# Tuning a minibinder against a DUF6950 protein

The target is a DUF6950 domain-containing protein from Alphaproteobacteria.

Target sequence: MRACIEKHRTQPFAWGRSDCAMFADCVKAMTGTDPLKGLRGYKTKGGALKKLKRAGYASVAALVEDKFEEIPVAMAGRGDLAYPADVADPLMSPAVIDGANAFSKGPDGFIVVPRSAMARAFRV

Starting minibinder: MDKEEFVRLFVANLRKSRKAGKNGPFSLQVTALFLYLRKQNGGMELSEEEKYEYLSSLSDEELRELVIRFYEYYSQ

Co-folded model of the target and the binder:
Amino acid sequence: MRACIEKHRTQPFAWGRSDCAMFADCVKAMTGTDPLKGLRGYKTKGGALKKLKRAGYASVAALVEDKFEEIPVAMAGRGDLAYPADVADPLMSPAVIDGANAFSKGPDGFIVVPRSAMARAFRV
Amino acid sequence: MDKEEFVRLFVANLRKSRKAGKNGPFSLQVTALFLYLRKQNGGMELSEEEKYEYLSSLSDEELRELVIRFYEYYSQ
């Protein structure tokens, strides 16, 4: 999990290589199962959204809700997934909890937020 | 990640969002920041455009000070 986060931290944002799917790479590293299996191969934002919707998901959050058990955010631990209270963008990926912080990746770059700013959590 | 690295990275990402304007990506970190600001401003919600305008109204120093307050609020 930590090695996955560091890999994405040092890479520039690129759709299909080092993008919003960082959480899925981390989950695959931790569990051996890729939550985005069958949804990869996109090279643009539009391509990513198209694959998601063809799989029956209106948003990444809907995919996360389907594939992972929601837990009380206070019970979340290292490697679990988290969202803030609002999730307006359908391609907003969850952050991965590690210590006092949670980490994500978006077009603006490698993202850090305090874990205590998260409102929902999902067990990995 | 220590406070200084957190603030540096967060500010750098906000400057990219500010530069991208109203059509820029709306990220998890911007969402978390404005949820914090809503708590500080009595629950007032801002539109996507209003959030961009607010960030654009801040000097670089004001932006850094905002991020420091945000970090300290959640680090208690």

All structures and effects on binding described here come from a computer model's assessment of the interface, and none has been measured.

## Helix 1 and the target's loops

The first candidate, F10->K/N13->L/S17->Y, underperforms the starting design by a wide margin in silico. Originally, binder N13 rests against target D108 and hydrogen bonds to the backbone of target F110, binder S17 hydrogen bonds to target D108, and binder F10 only grazes target V112 and V113. The variant cannot be placed reliably on the target. Losing polar contacts is a plausible cause, but the substitutions cannot be judged separately, and the starting design remains the baseline.

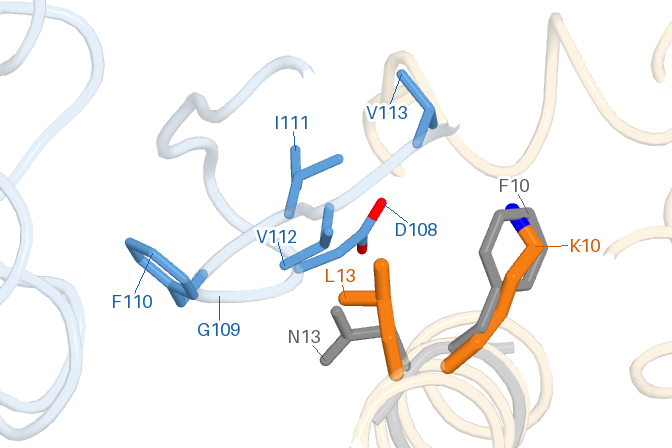
N13->L and F10->K near target D108, F110, V112 and V113, with old side chains in gray, new ones in orange and target residues in blue. These views use one predicted model apiece and draw its polar contacts as dashes; the discussion ignores those that don't recur across predictions.

G24->E/L35->N is expected to enhance affinity. Binder G24 has no stable contact, whereas a glutamate in this loop forms a salt bridge with target K45. On helix 2, binder L35 lies against target P84, A85 and D86, and the asparagine keeps the A85 contact while adding a hydrogen bond to its backbone. Either new polar interaction could outweigh the lost packing, which includes that of binder T31 against target D86. Both substitutions enter the baseline.

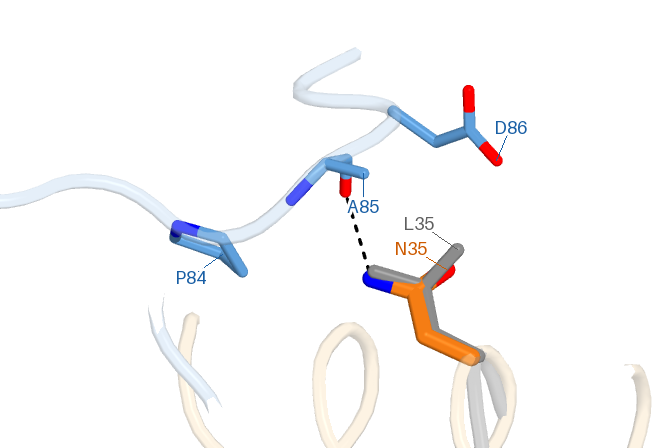
L35->N beside target P84, A85 and D86.

With F6->L/S17->P, the design underperforms in silico, so neither is kept. The ring of binder F6 covers target V112, V113 and P114, while the smaller leucine reaches only V112. Proline at binder position 17 gives up the hydrogen bond to target D108. Some contacts appear elsewhere, but binder M1 and L9 leave target V112, and binder E5 loses its salt bridge with target R9, suggesting a looser fit along helix 1.

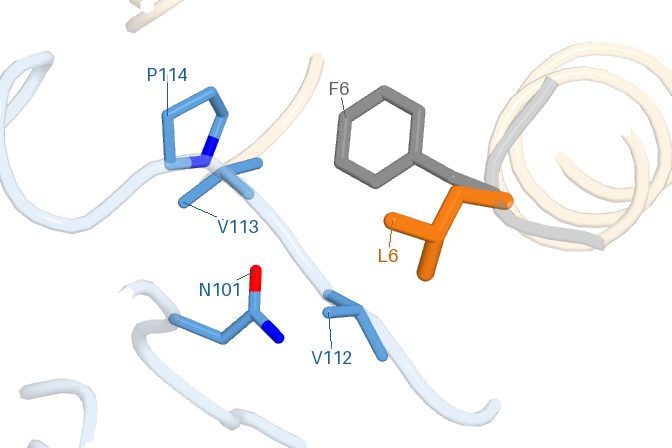
F6->L beside target V112, V113 and P114.

## Helix 2 and the surface around target P84

Next is N13->L/T31->S, which is expected to reduce affinity sharply and is discarded. No dependable binding mode emerges, so only the old contacts offer clues. Leucine has no amide to reproduce the hydrogen bond from binder N13 to the target F110 backbone, and serine lacks a methyl group that may help binder T31 sit against target P84.

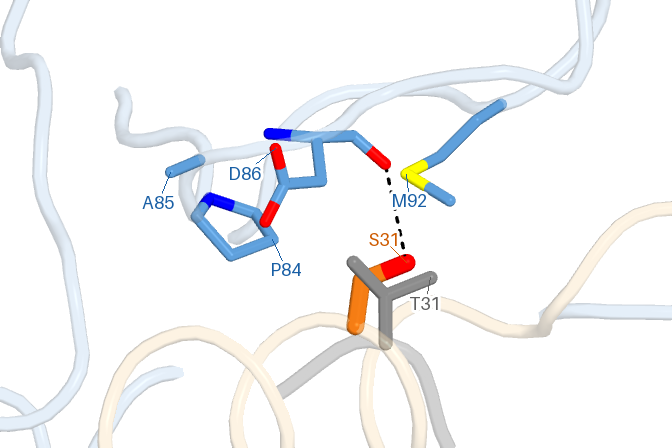
T31->S near target P84, A85, D86 and M92.

A32->F, on its own, strongly underperforms in silico. Binder A32 is just within reach of target P84, V113 and A117, and with phenylalanine there the model finds no convincing complex. The surroundings are nonpolar, so the likely problem is a rigid ring too large for the gap. The baseline keeps alanine.

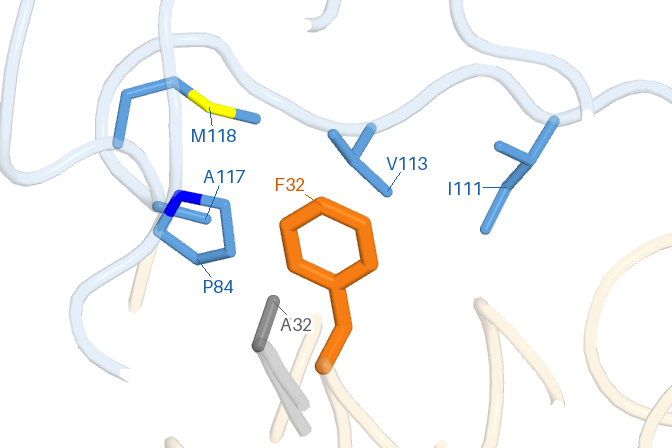
A32->F among target P84, V113, A117 and M118.

For M1->F/N13->E/T31->L, a large reduction in affinity is expected, and the baseline stands. The substitutions alter binder M1 against target V112, binder N13 against target D108 and F110, and binder T31 against target P84. The resulting placement is too uncertain to read. Glutamate could be repelled by the nearby target D108, though the other substitutions may also contribute.

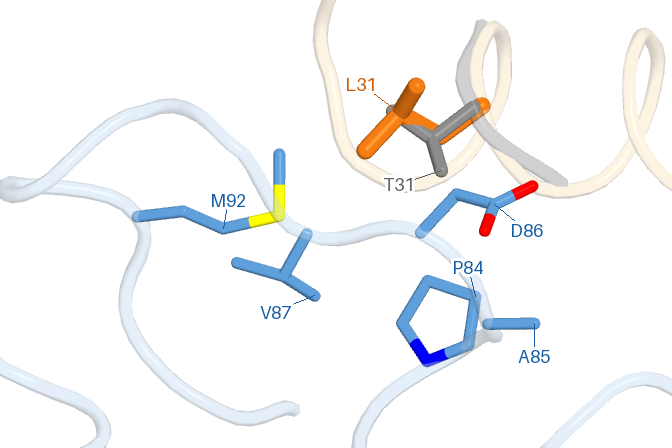
T31->L near target P84, D86 and M92.

## Around target D108

The single substitution S17->Q outperforms the baseline in silico and is carried forward. Binder S17 hydrogen bonds to target D108, while glutamine only brushes it, and the salt bridge from binder E24 to target K45 also disappears. The contacts therefore do not explain the gain. One possibility is that glutamine, a better helix former than serine, steadies helix 1.

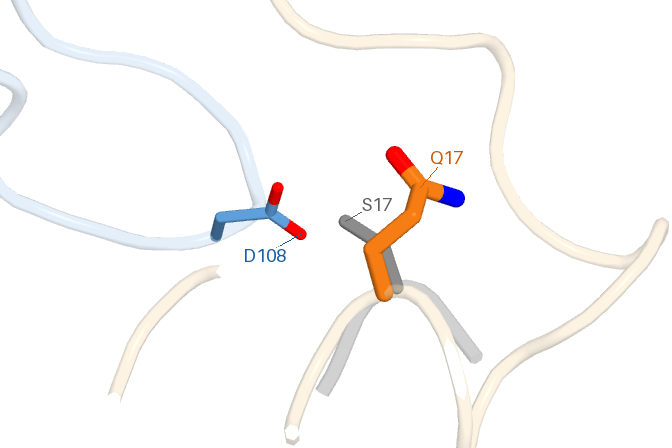
S17->Q next to target D108.

N13->L/S27->D underperforms heavily in silico and is dropped. In the baseline, binder S27 hydrogen bonds to target D108, which binder N13 also touches while bonding to the target F110 backbone. The variant has no trustworthy pose, but it removes the amide and would bring a negative charge close to target D108. Every candidate replacing binder N13 has now fared much worse, although always with other substitutions present.

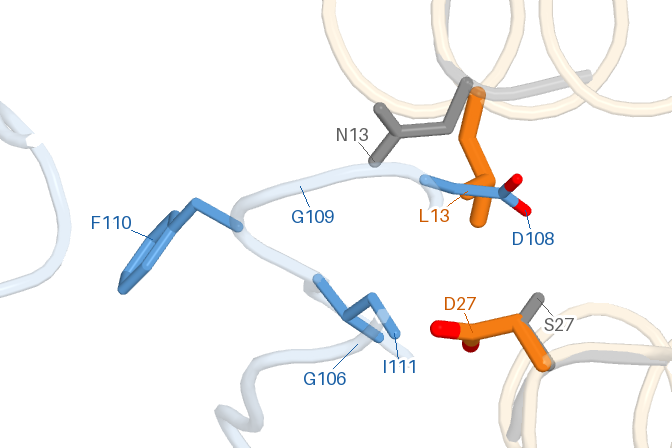
N13->L and S27->D near target D108 and F110, with the variant overlaid on the earlier design's pose.

## The binder's N-terminus and target V112

M1->T/L9->P/P25->I is expected to reduce affinity, leaving the baseline unchanged. Binder M1 and L9 both lean on target V112, and binder P25 meets target D89. None of the replacements holds a steady contact, and the salt bridge between binder E5 and target R9 is lost too. Proline may also distort helix 1, since it cannot donate a backbone hydrogen bond.

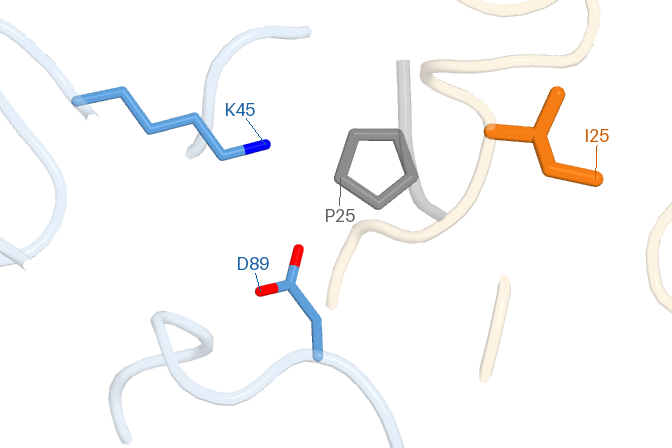
P25->I with target K45 and D89.

Pairing substitutions as M1->F/A32->K gives a candidate that underperforms severely in silico and is set aside. Without a reliable complex, there is no telling whether phenylalanine could take over the contact of binder M1 with target V112. Lysine at binder position 32 is a reasonable suspect, because it would push a long, charged side chain toward nonpolar target P84, V113 and A117.

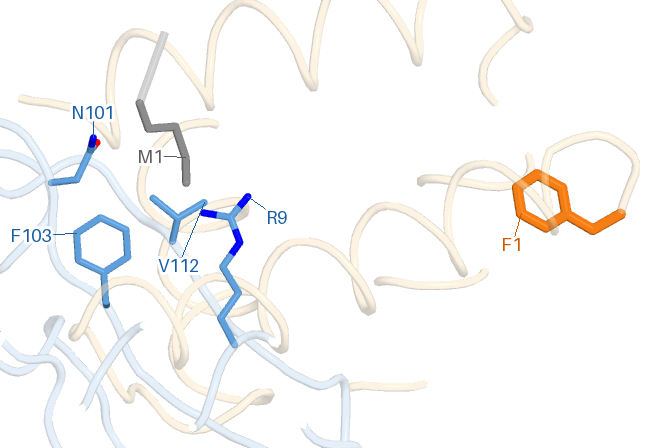
M1->F near target R9, F103 and V112, with the variant superimposed on the earlier design's pose.

## The pocket around binder position 28

L28->W is expected to reduce affinity greatly and is not adopted. Binder L28 nestles among target P84, M92, A95, I111, V113 and M118, while the tryptophan variant yields no credible docking. This hydrophobic pocket probably cannot accommodate a broad, rigid indole ring.

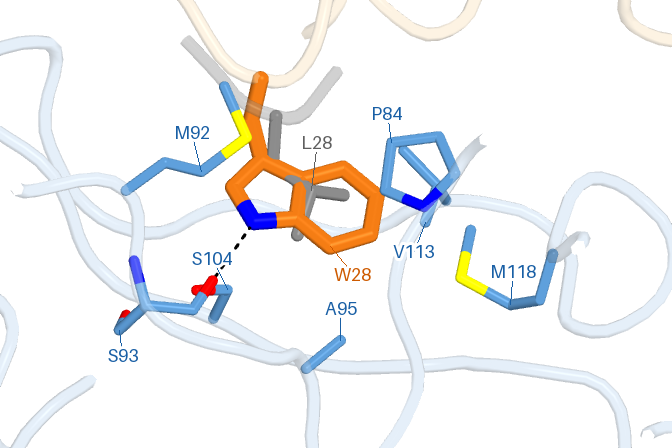
L28->W among target P84, M92, A95, V113 and M118.

F26->L/L28->M/Q29->V outperforms in silico and becomes the baseline. Methionine retains most of leucine's pocket contacts, giving up target M118 and reaching target P94 and S104, which suggests that a flexible, unbranched chain suits the space. Binder V29 touches target I111 as the glutamine does, and binder position 26 stays at the fringe of target D89 and M92. The visible change centres on position 28, but the credit belongs to the set.

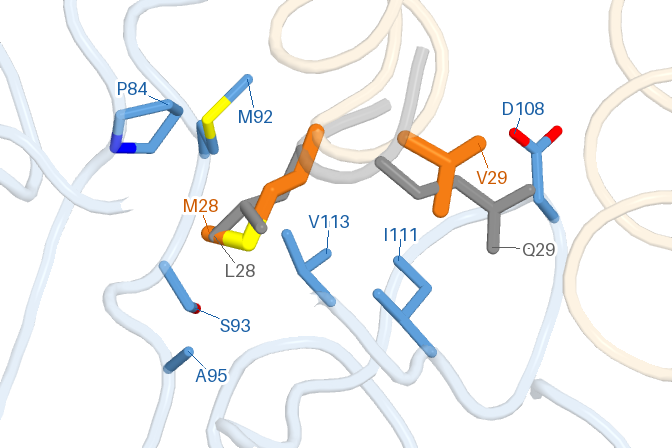
L28->M and Q29->V with target P84, M92, A95, I111 and V113.

## The target's V112 strand and A85 loop

Reduced affinity is expected for M1->N/F6->Q, which is not kept. Asparagine loses the contact of binder M1 with target V112. Glutamine at binder position 6 still touches target V112 and hydrogen bonds to target N101, but it leaves target V113 and P114. Binder Y71 picks up contacts with target V112 and P114, while binder E5 parts from target R9 and binder M28 from target V113. The new interactions apparently do not repay these losses.

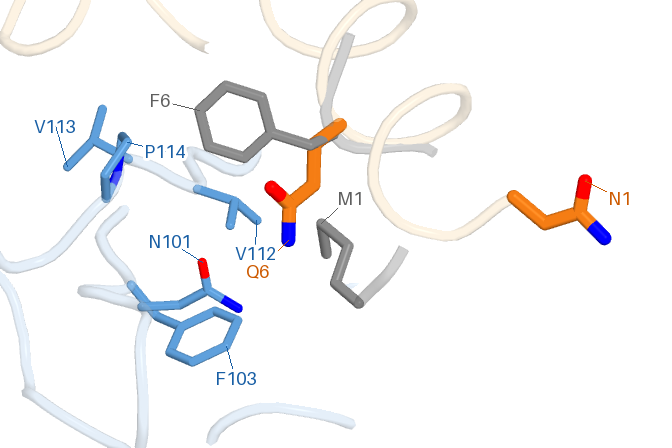
F6->Q and M1->N near target N101, V112, V113 and P114.

The candidate S27->T/N35->D underperforms in silico, and the baseline holds. Threonine preserves the hydrogen bond to target D108 and adds some packing there. Aspartate, however, loses the bond from binder N35 to the target A85 backbone, and the salt bridge between binder R38 and target D86 goes as well. Position 35 looks the likelier cause, since aspartate lacks the amide donor and brings negative charge near target D86.

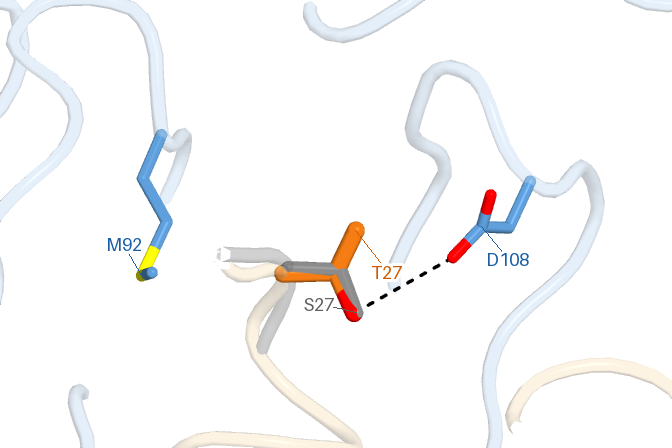
S27->T beside target M92 and D108.

F6->R/N35->A is expected to reduce affinity and is left behind. Arginine keeps only target V112 from the patch covered by binder F6, and alanine cannot make the side-chain hydrogen bond to target A85. Binder Y71 again engages target V112 and P114, and binder N13 replaces binder K16 in bonding to the target D108 backbone. These adjustments seem insufficient to compensate.

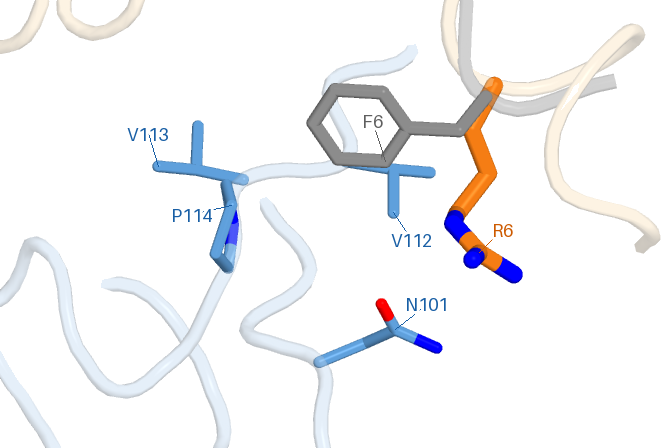
F6->R near target N101, V112, V113 and P114.

With L9->I/A32->V, the design outperforms the baseline in silico, and both substitutions are kept. Isoleucine sits against target V112 just as leucine does. Binder A32 only skims target V113 in the baseline, whereas valine settles against target P84, V113 and A117. It plausibly fills a gap too small for phenylalanine, although its effect is not isolated. The gain comes despite binder K16 losing its hydrogen bond to the target D108 backbone.

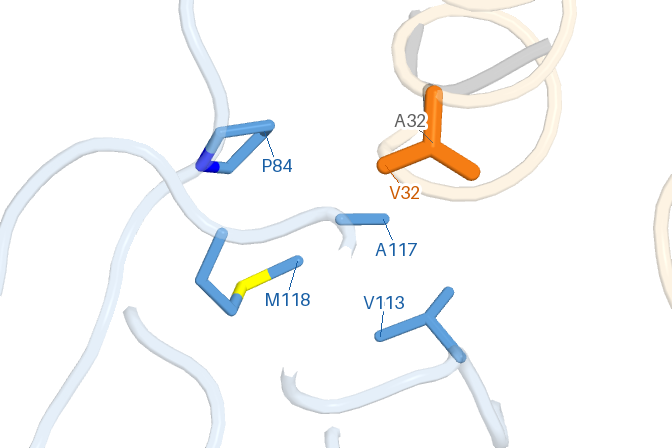
A32->V among target P84, V113, A117 and M118.

## The whole interface

The best design carries L9->I/S17->Q/G24->E/F26->L/L28->M/Q29->V/A32->V/L35->N. It far outperforms the starting design in silico, and its interface is predicted with confidence.

Final sequence: MDKEEFVRIFVANLRKQRKAGKNEPLSMVVTVLFNYLRKQNGGMELSEEEKYEYLSSLSDEELRELVIRFYEYYSQ

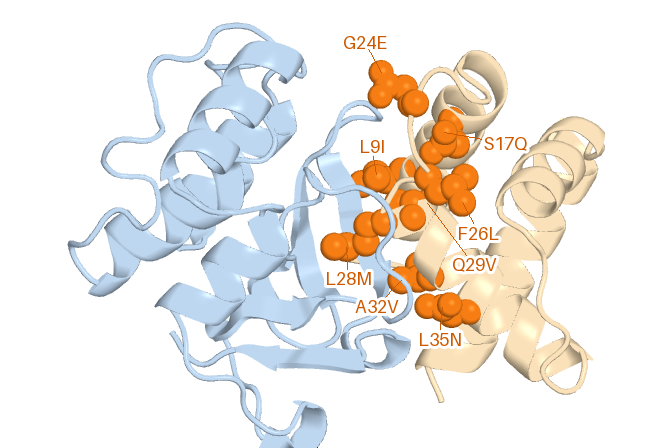
The final complex, with the target in pale blue, the binder in pale orange and side chains that differ from the start as orange spheres.

The predictions favor a carefully sized hydrophobic centre. Binder M28 occupies the pocket lined by target P84, M92, A95, I111 and V113, supported by small nonpolar side chains at binder positions 29 and 32. Alongside it, an aromatic F6 on the binder covers target V112 through P114, flanked by binder M1 and I9 at one end and F70 and Y74 at the other.

Around this centre, they favor neutral hydrogen-bonding groups: binder N13 and N35 for the target backbone at F110 and A85, and the hydroxyl of binder S27 for target D108. Binder E5, E24 and R38 pair with target R9, K45 and D86 in the final model, though the E24 bridge comes and goes between designs.

The clearest things to avoid are large aromatic rings at binder positions 28 and 32, each of which is strongly disfavored on its own. Evidence from combined substitutions also argues against replacing binder N13 or F6, putting proline in helix 1, placing lysine at position 32, or bringing acidic side chains close to target D86 and D108.